The target is an HNH endonuclease from Hyphomonadaceae, possibly a single domain of the full protein. HNH enzymes cut nucleic acids with a compact, metal-binding catalytic motif.

Target sequence: MSGSKHRNRLPHAWFQSLWTKQDGHCAICGEPMPNSRFETPHANVWKKQRPTFDHIIPKSKHGDDKIENLQLAHAICNKTKGNRL

The binder is a nanobody of 122 residues, with binding loops CDR1, CDR2 and CDR3, numbered sequentially rather than by an antibody scheme.

Starting design: DVQLVESGGGSVQAGGSLRLSCAASGRTFSIYDIAWFRQAPGKEREFVVAIRWFDGRASYADSVKGRFTISVDNAKDTVYLQMNSLKPEDTAVYYCAAESLEVPGDDDYHYWGLGTQVTVSS

A model of the two together, with the target as the first chain:
């Protein structure tokens, strides 16, 4: 027990920590995300629905790369948010 | 960005072993998984194995299952591919590739190494 919570703050463990905090749901749309390409029926579903890091405060507005400024979102949800002009 | 550098390639006789390394640098916190692909002359690039960065869960192509073993050392940001019982059919350029949690595009793997040659003589 005594090391695992501190290990979740190490950069390589950020994905699992956020995944657990969000119960596997996209922070943008609220729907579930697949945790493996083998959970999806086709490769194009994985490409759109796979989890990605989303910066809560965008880097363009000086948001940092710390876990507290990151959340998980579907690739397509994140891309749609970032493609606005 | 993530940079990937392969090493450990070389020539061995059939039945021999080699250990490949894929050293990652840059924004390695963003890696979801690392995969090895290989491409023999005149053939299409083929999937060999992938390993999930954070927990080490692996998935192998049938052609290498039981002969190849992949592992990750997160402290060194390095993936190892132990290749045993090598056959001439394993001769190829081996590439490591990373799927990134930061790239929301449609590609399967976003970062690629330049490859390392593996030659297995009979």
């Amino acid at each position: 027990m005594s090391g695992s919570k501190h290990r979740n703050r190490l950069p390589h463990a950020w994905f699992q920590s956020l995944w657990t905090k969000q119960d596997g749901h996209c922070a943008i749309c609220g729907e579930p995300m697949p945790n493996s390409r083998f959970e999806t029926p086709h490769a194009n579903v994985w490409k759109k629905q796979r989890p990605t890091f989303d910066h809560i405060i965008p880097k363009s507005k000086h948001g940092d790369d710390k876990i507290e400024n990151l959340q998980l979102a579907h690739a397509i949800c994140n891309k749609t948010k970032g493609n606005r002009l | 960005d993530v940079q990937l550098v392969e090493s450990g390639g070389g020539s061995v006789q059939a039945g021999g072993s080699l250990r490949l390394s894929c050293a990652a640098s840059g924004r390695t916190f963003s890696i979801y998984d690392i995969a090895w692909f290989r491409q023999a002359p005149g053939k299409e690039r083929e999937f060999v194995v992938a390993i999930r960065w954070f927990d080490g869960r692996a998935s192998y192509a049938d052609s290498v299952k039981g002969r190849f073993t992949i592992s990750v050392d997160n402290a060194k940001d390095t993936v190892y591919l132990q290749m045993n019982s090598l056959k001439p059919e394993d001769t190829a350029v081996y590439y490591c590739a990373a799927e990134s949690l930061e790239v929301p595009g449609d590609d399967d793997y976003h970062y690629w190494g330049l490859g390392t040659q593996v030659t297995v003589s009979s």

The site on the target spans several helices, the strand residues between Pro51 and His55, and neighbouring loops. It mixes aromatic, polar and charged side chains. Every structure and every effect on binding described here comes from computational prediction, not measurement.

## Design 1: position 27

The model suggests that R27F leaves affinity for the target lower than in the starting design. An aromatic ring replaces a positive charge in CDR1. Neither version can be placed reliably on the target, so contacts cannot explain the difference, and the change is dropped.

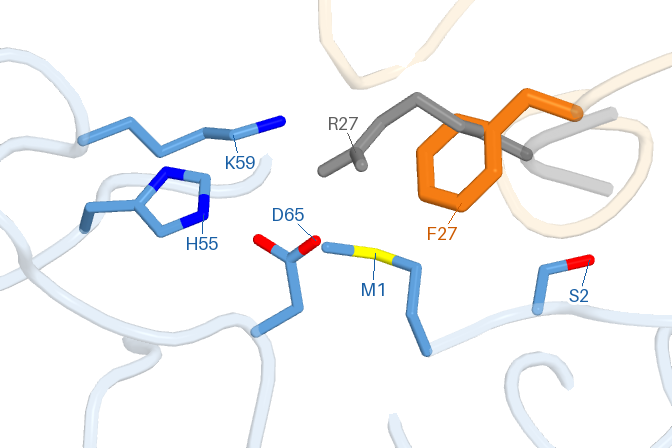
R27F, with the old side chain in gray, the new one in orange, and target residues including His55, Lys59 and Asp65 in blue. In every panel, a dashed line is a polar contact in that particular model; the description keeps to bonds found in a majority of the models.

## Design 2: positions 27 and 100

Under R27M and S100E, predicted affinity goes down. The pair removes a positive charge from CDR1 and adds a negative one to CDR3. The binding mode remains uncertain, and neither change can be singled out. The starting design stays in place.

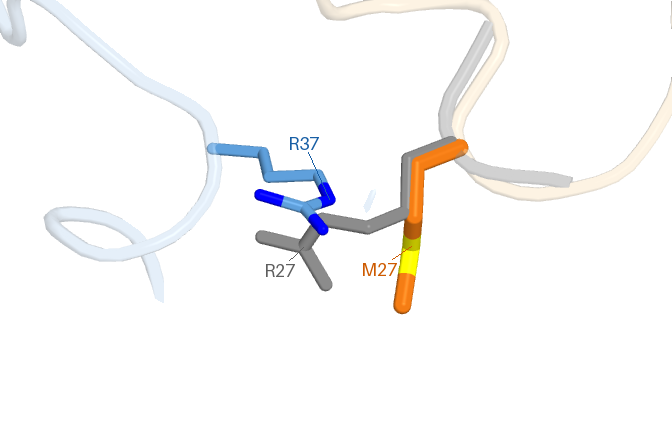
R27M near the target's Arg37, with the old binder laid onto the new pose.

## Design 3: position 30

As a result of S30D, some predicted affinity is lost. A small CDR1 hydroxyl gives way to a carboxylate, which is costlier to remove from water. With no dependable pose before or after, the cause is unknown, and Ser30 is kept.

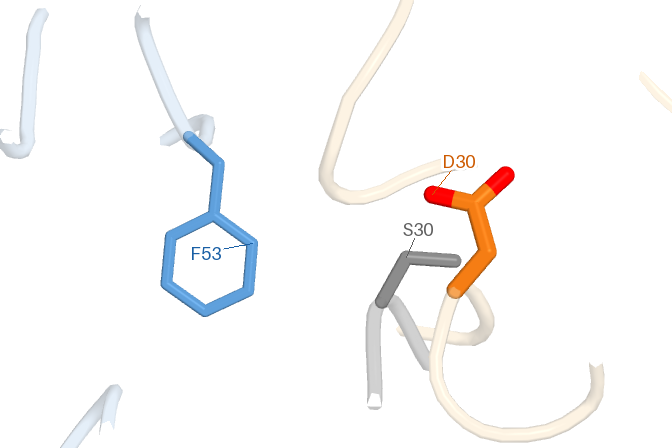
S30D beside the target's Phe53.

## Design 4: position 109

If the binder is given Y109W, it is expected to bind the target much better. The model now settles on a binding mode, with Trp109 of CDR3 lying against the target's Arg37. Tryptophan offers a broader, more electron-rich face than tyrosine, which plausibly suits the flat, positive end of an arginine. This becomes the best design so far, and subsequent changes build on it.

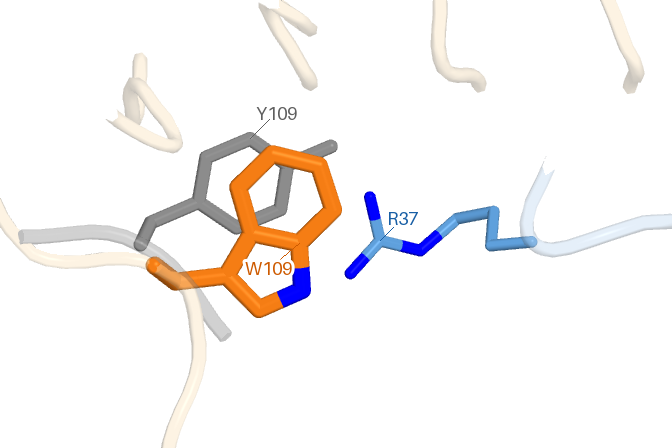
Y109W beside the target's Arg37.

## Design 5: position 57

The model suggests that R57E leaves affinity about where it was. Arg57 in CDR2 forms a salt bridge with the target's Glu39, whereas Glu57 finds no lasting partner. Elsewhere, the binder's Leu101 gains contact with the target's Thr52, and its Phe54 leaves the target's His12. The bridge appears dispensable, perhaps because water competes for both charges. The change is not adopted.

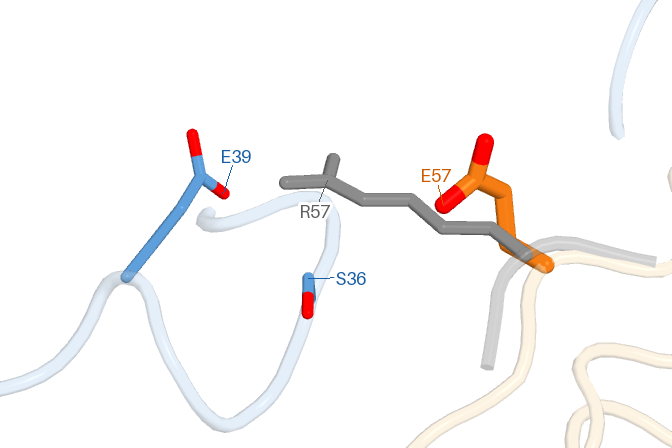
R57E with the target's Ser36 and Glu39.

## Design 6: positions 103 and 107

Under V103N and D107Q, predicted affinity falls. Both original CDR3 residues hydrogen-bond through their backbones to the target's Arg50. Asn103 keeps its bond, but Gln107 only grazes the arginine.

Within the same loop, Gly105 trades its backbone bond with the target's Ala75 for one with Arg50, and Asp106 loses contact with the target's Lys48. The pair seems to reseat the loop less favorably and is set aside.

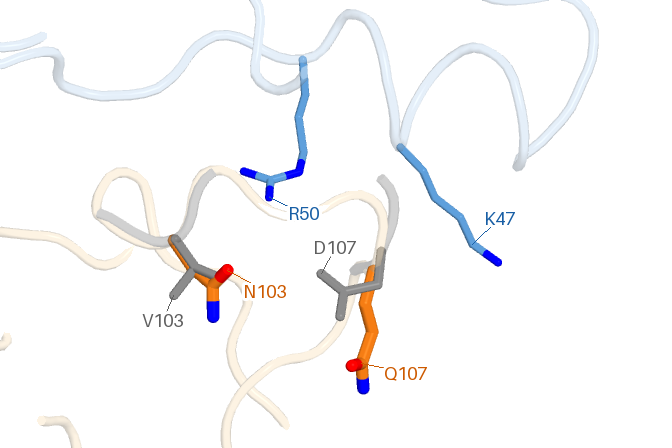
V103N and D107Q with the target's Lys47 and Arg50.

## Design 7: positions 33 and 52

As a result of D33P and R52K, much of the predicted affinity is lost. In the best design so far, Asp33 of CDR1 pairs with the target's Arg37, and Arg52 of CDR2 hydrogen-bonds to the backbone of the target's Asn35. The variant has no reliable placement. Proline removes the charge and constrains the chain, while lysine has shorter reach and fewer hydrogen-bond donors than arginine. Either could be responsible, and neither is kept.

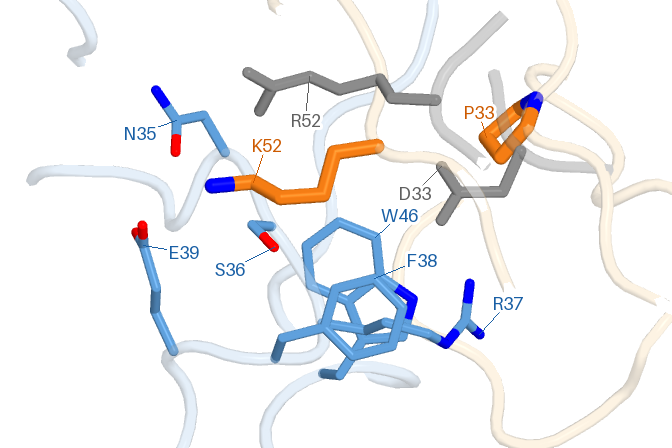
D33P and R52K laid onto the earlier design's pose, near target residues including Asn35, Arg37 and Trp46.

## Design 8: position 109

If the binder is given W109E, it is predicted to bind far worse. The tryptophan's contact with the target's Arg37 goes, and the model can no longer dock the binder with confidence. Glutamate could in principle pair with arginine, but the binder's Asp33 and Glu99 already do so. Together with the tyrosine result, this suggests that position 109 needs a broad aromatic surface. Trp109 stays.

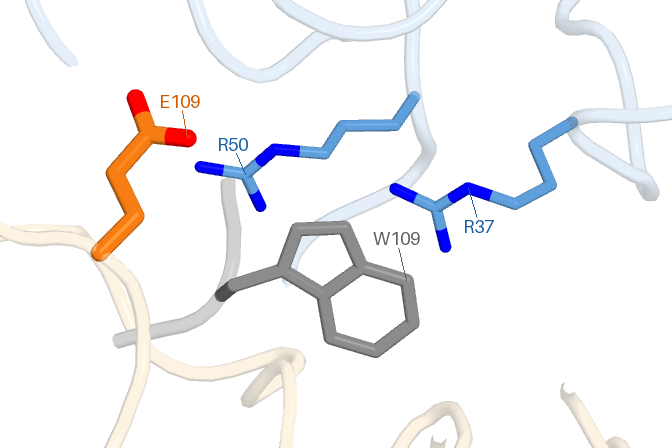
W109E laid onto the earlier design's pose, with the target's Arg37 and Arg50.

## Design 9: position 105

The model suggests that G105F leaves affinity far lower than before. Gly105 in CDR3 makes a backbone-to-backbone hydrogen bond with the target's Ala75. Phenylalanine instead rests against the target's Lys47, Lys48, Ile76 and Lys79.

The binder's Asp107 gains a salt bridge to Lys47, and its Leu101 reaches the target's Thr52. However, binder residues Asp106, Asp107 and Asp108 lose their respective contacts with Lys48, Arg50 and Lys47. Glycine probably allows a close fit that added surface cannot replace, and it is retained.

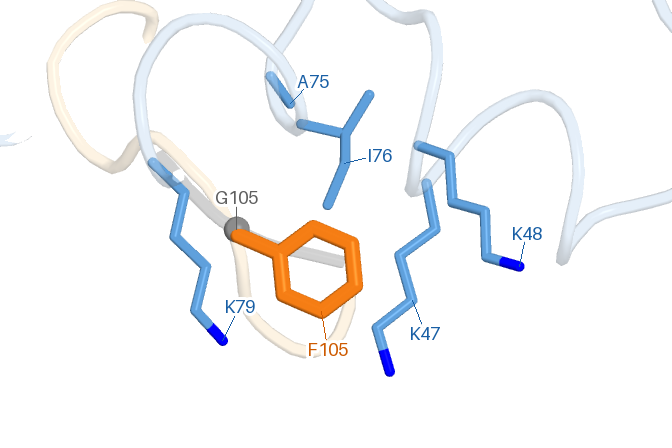
G105F among the target's Lys47, Lys48, Ala75, Ile76 and Lys79.

## Design 10: positions 54 and 101

Under F54W and L101N, predicted affinity drops sharply. Phe54 in CDR2 normally lies against the target's His12, Phe15 and Gln16. Leu101 in CDR3 meets the target's Phe15 and Phe53, also bonding backbone to backbone with the latter. With both replaced, the pose becomes uncertain. A polar amide may suit this aromatic patch poorly, or the larger ring may not fit. The pair is discarded.

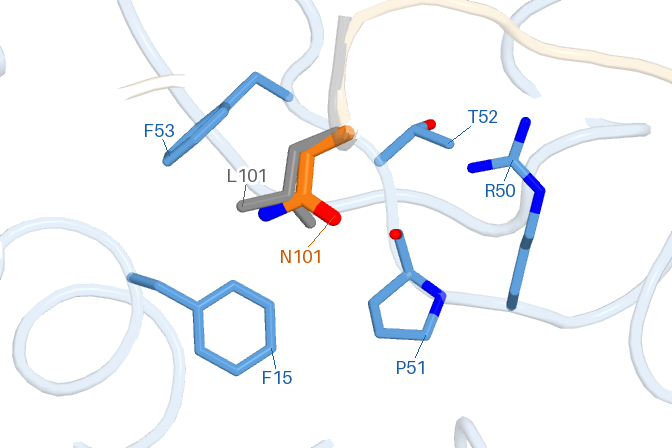
L101N with the target's Phe15, Thr52 and Phe53.

## Design 11: position 29

As a result of F29S, predicted affinity is reduced. Phe29 in CDR1 nestles against the target's Pro11 and Phe53, while serine only brushes Asn8, Arg9 and Pro11. The binder's Glu102 moves away from the like-charged Asp65 of the target, but any relief seems too small to offset the lost nonpolar contact. Phe29 remains.

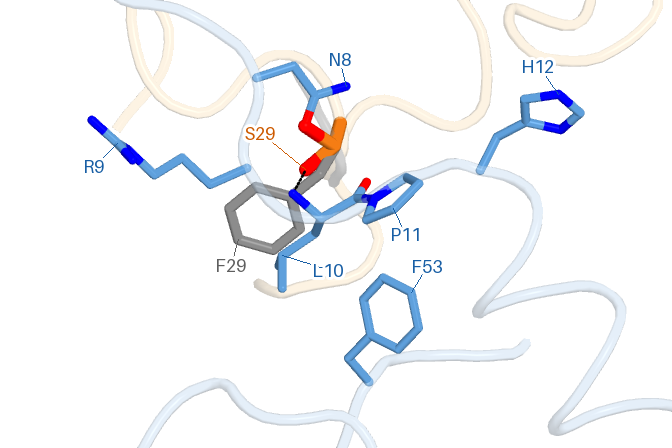
F29S near target residues including Asn8, Arg9, Pro11 and Phe53.

## Design 12: position 104

If the binder is given P104Q, it is predicted to bind less well. Pro104 in CDR3 sits against the target's Asn78 and Lys79. Glutamine keeps both contacts and adds a hydrogen bond to Asn78, yet the binder's Gly105 and Asp106 lose hold of the target's Ala75 and Lys48. Proline's rigidity probably positions its neighbours, a service worth more than the new bond. It is kept.

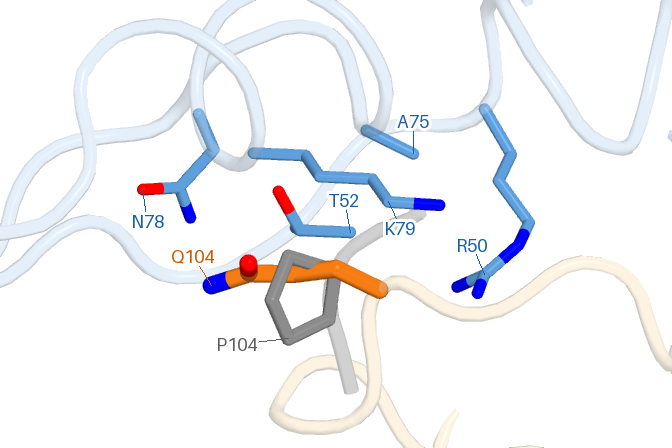
P104Q near target residues including Ala75, Asn78 and Lys79.

## Design 13: positions 30 and 104

The model suggests that S30G with P104L leaves affinity much lower than before. Position 30 in CDR1 skims the target with either residue. Leu104 keeps proline's contacts and adds the target's Thr52, which the binder's Leu101 also reaches, and the binder's Arg52 gains a hydrogen bond to the target's Asn35.

Once more, Gly105 and Asp106 lose their target partners, and here Asp107 also loses its backbone bond to the target's Arg50. This fits a structural role for proline, although S30G may share the cost. Both changes are dropped.

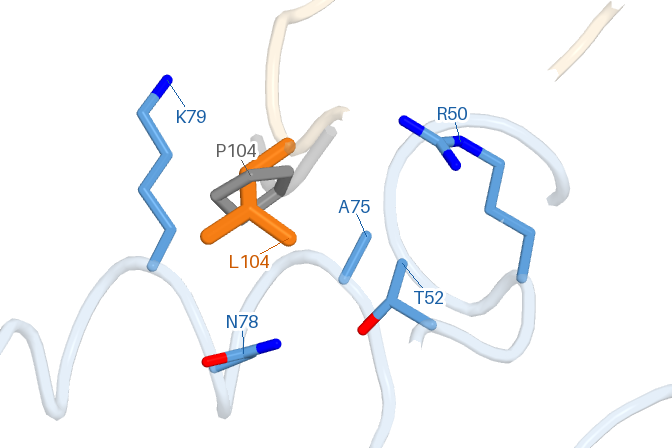
P104L near target residues including Thr52, Asn78 and Lys79.

## Design 14: position 99

Under E99R, predicted affinity goes down steeply. Glu99 in CDR3 forms a salt bridge with the target's Arg37, hydrogen-bonds to its Trp46, and lies against both Trp46 and Arg50. With arginine here, no convincing pose emerges. Placing a positive charge near those two arginines likely turns attraction into repulsion, so Glu99 stays.

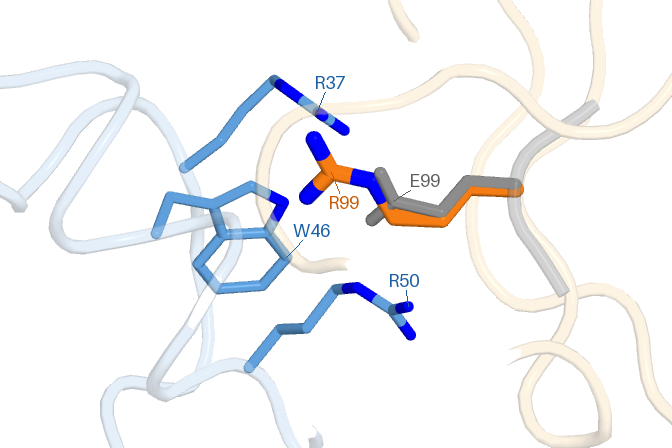
E99R laid onto the earlier design's pose, with the target's Arg37, Trp46 and Arg50.

## Design 15: positions 101 and 107

As a result of L101M and D107T, predicted affinity is gained. In CDR3, Met101 preserves leucine's contacts with the target's Phe15 and Phe53, including the backbone bond, and adds Thr52. Thr107 preserves the backbone bond to the target's Arg50. The binder's Trp53 and Phe54 both leave the target's His12.

Flexible methionine may fit the aromatic patch better, or threonine may ease charge crowding in an acidic loop. Neither is tested alone, and the Thr52 contact also appears in poorer designs, so the cause remains open. Both changes join Y109W in the best design so far.

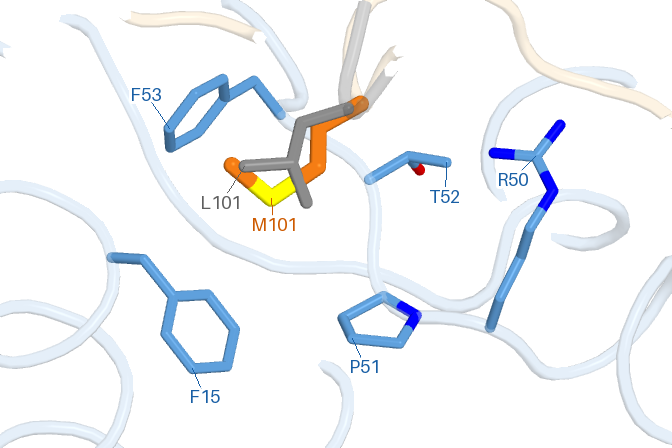
L101M with the target's Phe15, Thr52 and Phe53.

## Design 16: positions 100 and 105

If the binder is given S100H and G105R, it is expected to bind much more weakly. Ser100 and Gly105 of CDR3 use their backbones to bond with the target's Arg50 and Ala75, respectively. With larger residues at both positions, the model cannot settle on a pose. Crowding is plausible, as with G105F, and Arg105 would also bring positive charge near the target's lysines. The pair is not carried forward.

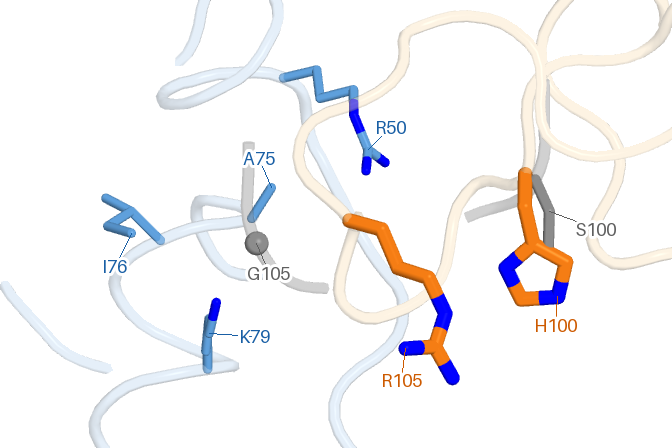
S100H and G105R laid onto the earlier design's pose, with the target's Arg50, Ala75, Ile76 and Lys79.

## Design 17: position 55

The model suggests that D55S leaves affinity lower than before. Asp55 in CDR2 makes only glancing contact with the target's Gln16, and serine makes none that persists. The neighbouring Phe54 loses Gln16 and regains the target's His12. Aspartate may help shape the loop, but these small shifts do not clearly explain the result. Asp55 is retained.

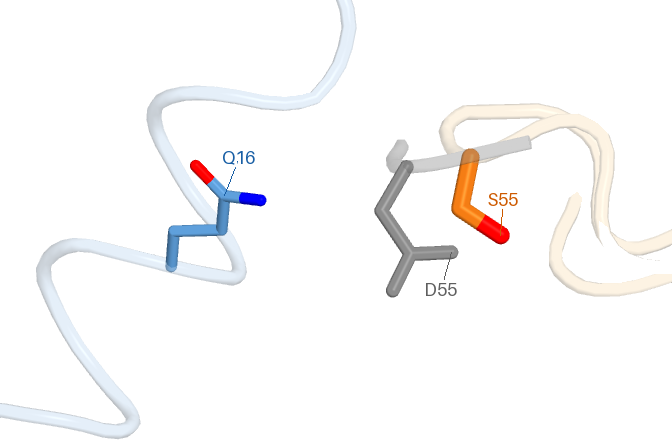
D55S near the target's Gln16.

## Design 18: positions 27 and 32

Under R27K and Y32D, predicted affinity falls a long way. In CDR1, Arg27 forms a salt bridge with the target's Asp65, though it also lies near the positive Lys59. Tyr32 rests against the target's Phe15 and Trp46 and hydrogen-bonds to both the backbone and side chain of Asn35. The variant cannot be positioned with confidence. Losing tyrosine's ring and reach seems the more drastic change, but the two are not separated, and neither is kept.

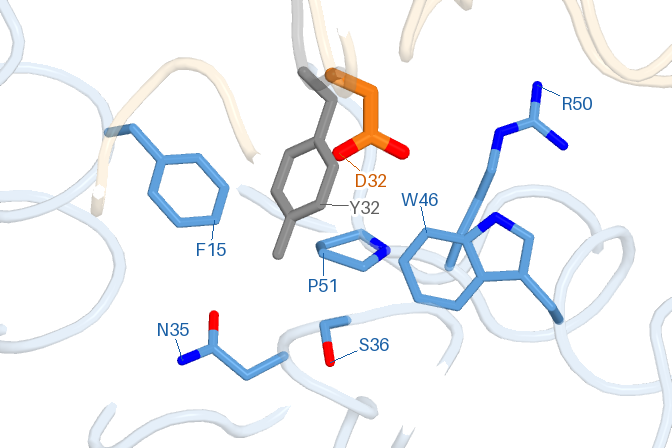
Y32D among target residues including Phe15, Asn35 and Trp46.

## The resulting complex

The best design overall is design 15, carrying L101M, D107T and Y109W. It is predicted to bind far better than the starting design, although confidence in its interface is only moderate.

Final design: DVQLVESGGGSVQAGGSLRLSCAASGRTFSIYDIAWFRQAPGKEREFVVAIRWFDGRASYADSVKGRFTISVDNAKDTVYLQMNSLKPEDTAVYYCAAESMEVPGDTDWHYWGLGTQVTVSS

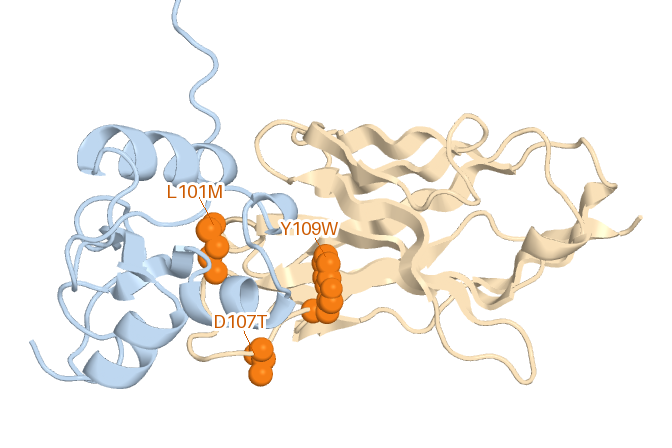
The whole final complex, with the target in pale blue, the binder in pale orange, and side chains that differ from the start as orange spheres.

## What the target asks of a binder

Around the target's Arg37, the predictions favor a broad aromatic side chain supported by acids: Trp109, with Glu99, Asp33 and Asp108. Trp109 and Glu99 have the clearest support, since each is tested alone. The binder's Arg57 and its bridge to the target's Glu39 appear optional.

Over the target's Pro11, Phe15, Trp46 and Phe53, they favor sizeable nonpolar or aromatic residues, supplied by Phe29, Tyr32, Phe54 and Met101. Only Phe29 is tested in isolation, and Met101 improves the prediction in company with Thr107. In CDR2, Asp55 is preferred to serine, for less obvious reasons.

Along CDR3, they favor a shape that lets the backbone bond to the target's Arg50, Phe53 and Ala75, with rigid Pro104 followed by tiny Gly105. The changes they disfavor are bulk at binder position 105, replacement of Pro104, positive charge at 99, and small or acidic substitutes for the contacting rings. In these models, new side-chain contacts do not repay the loss of the loop's backbone fit.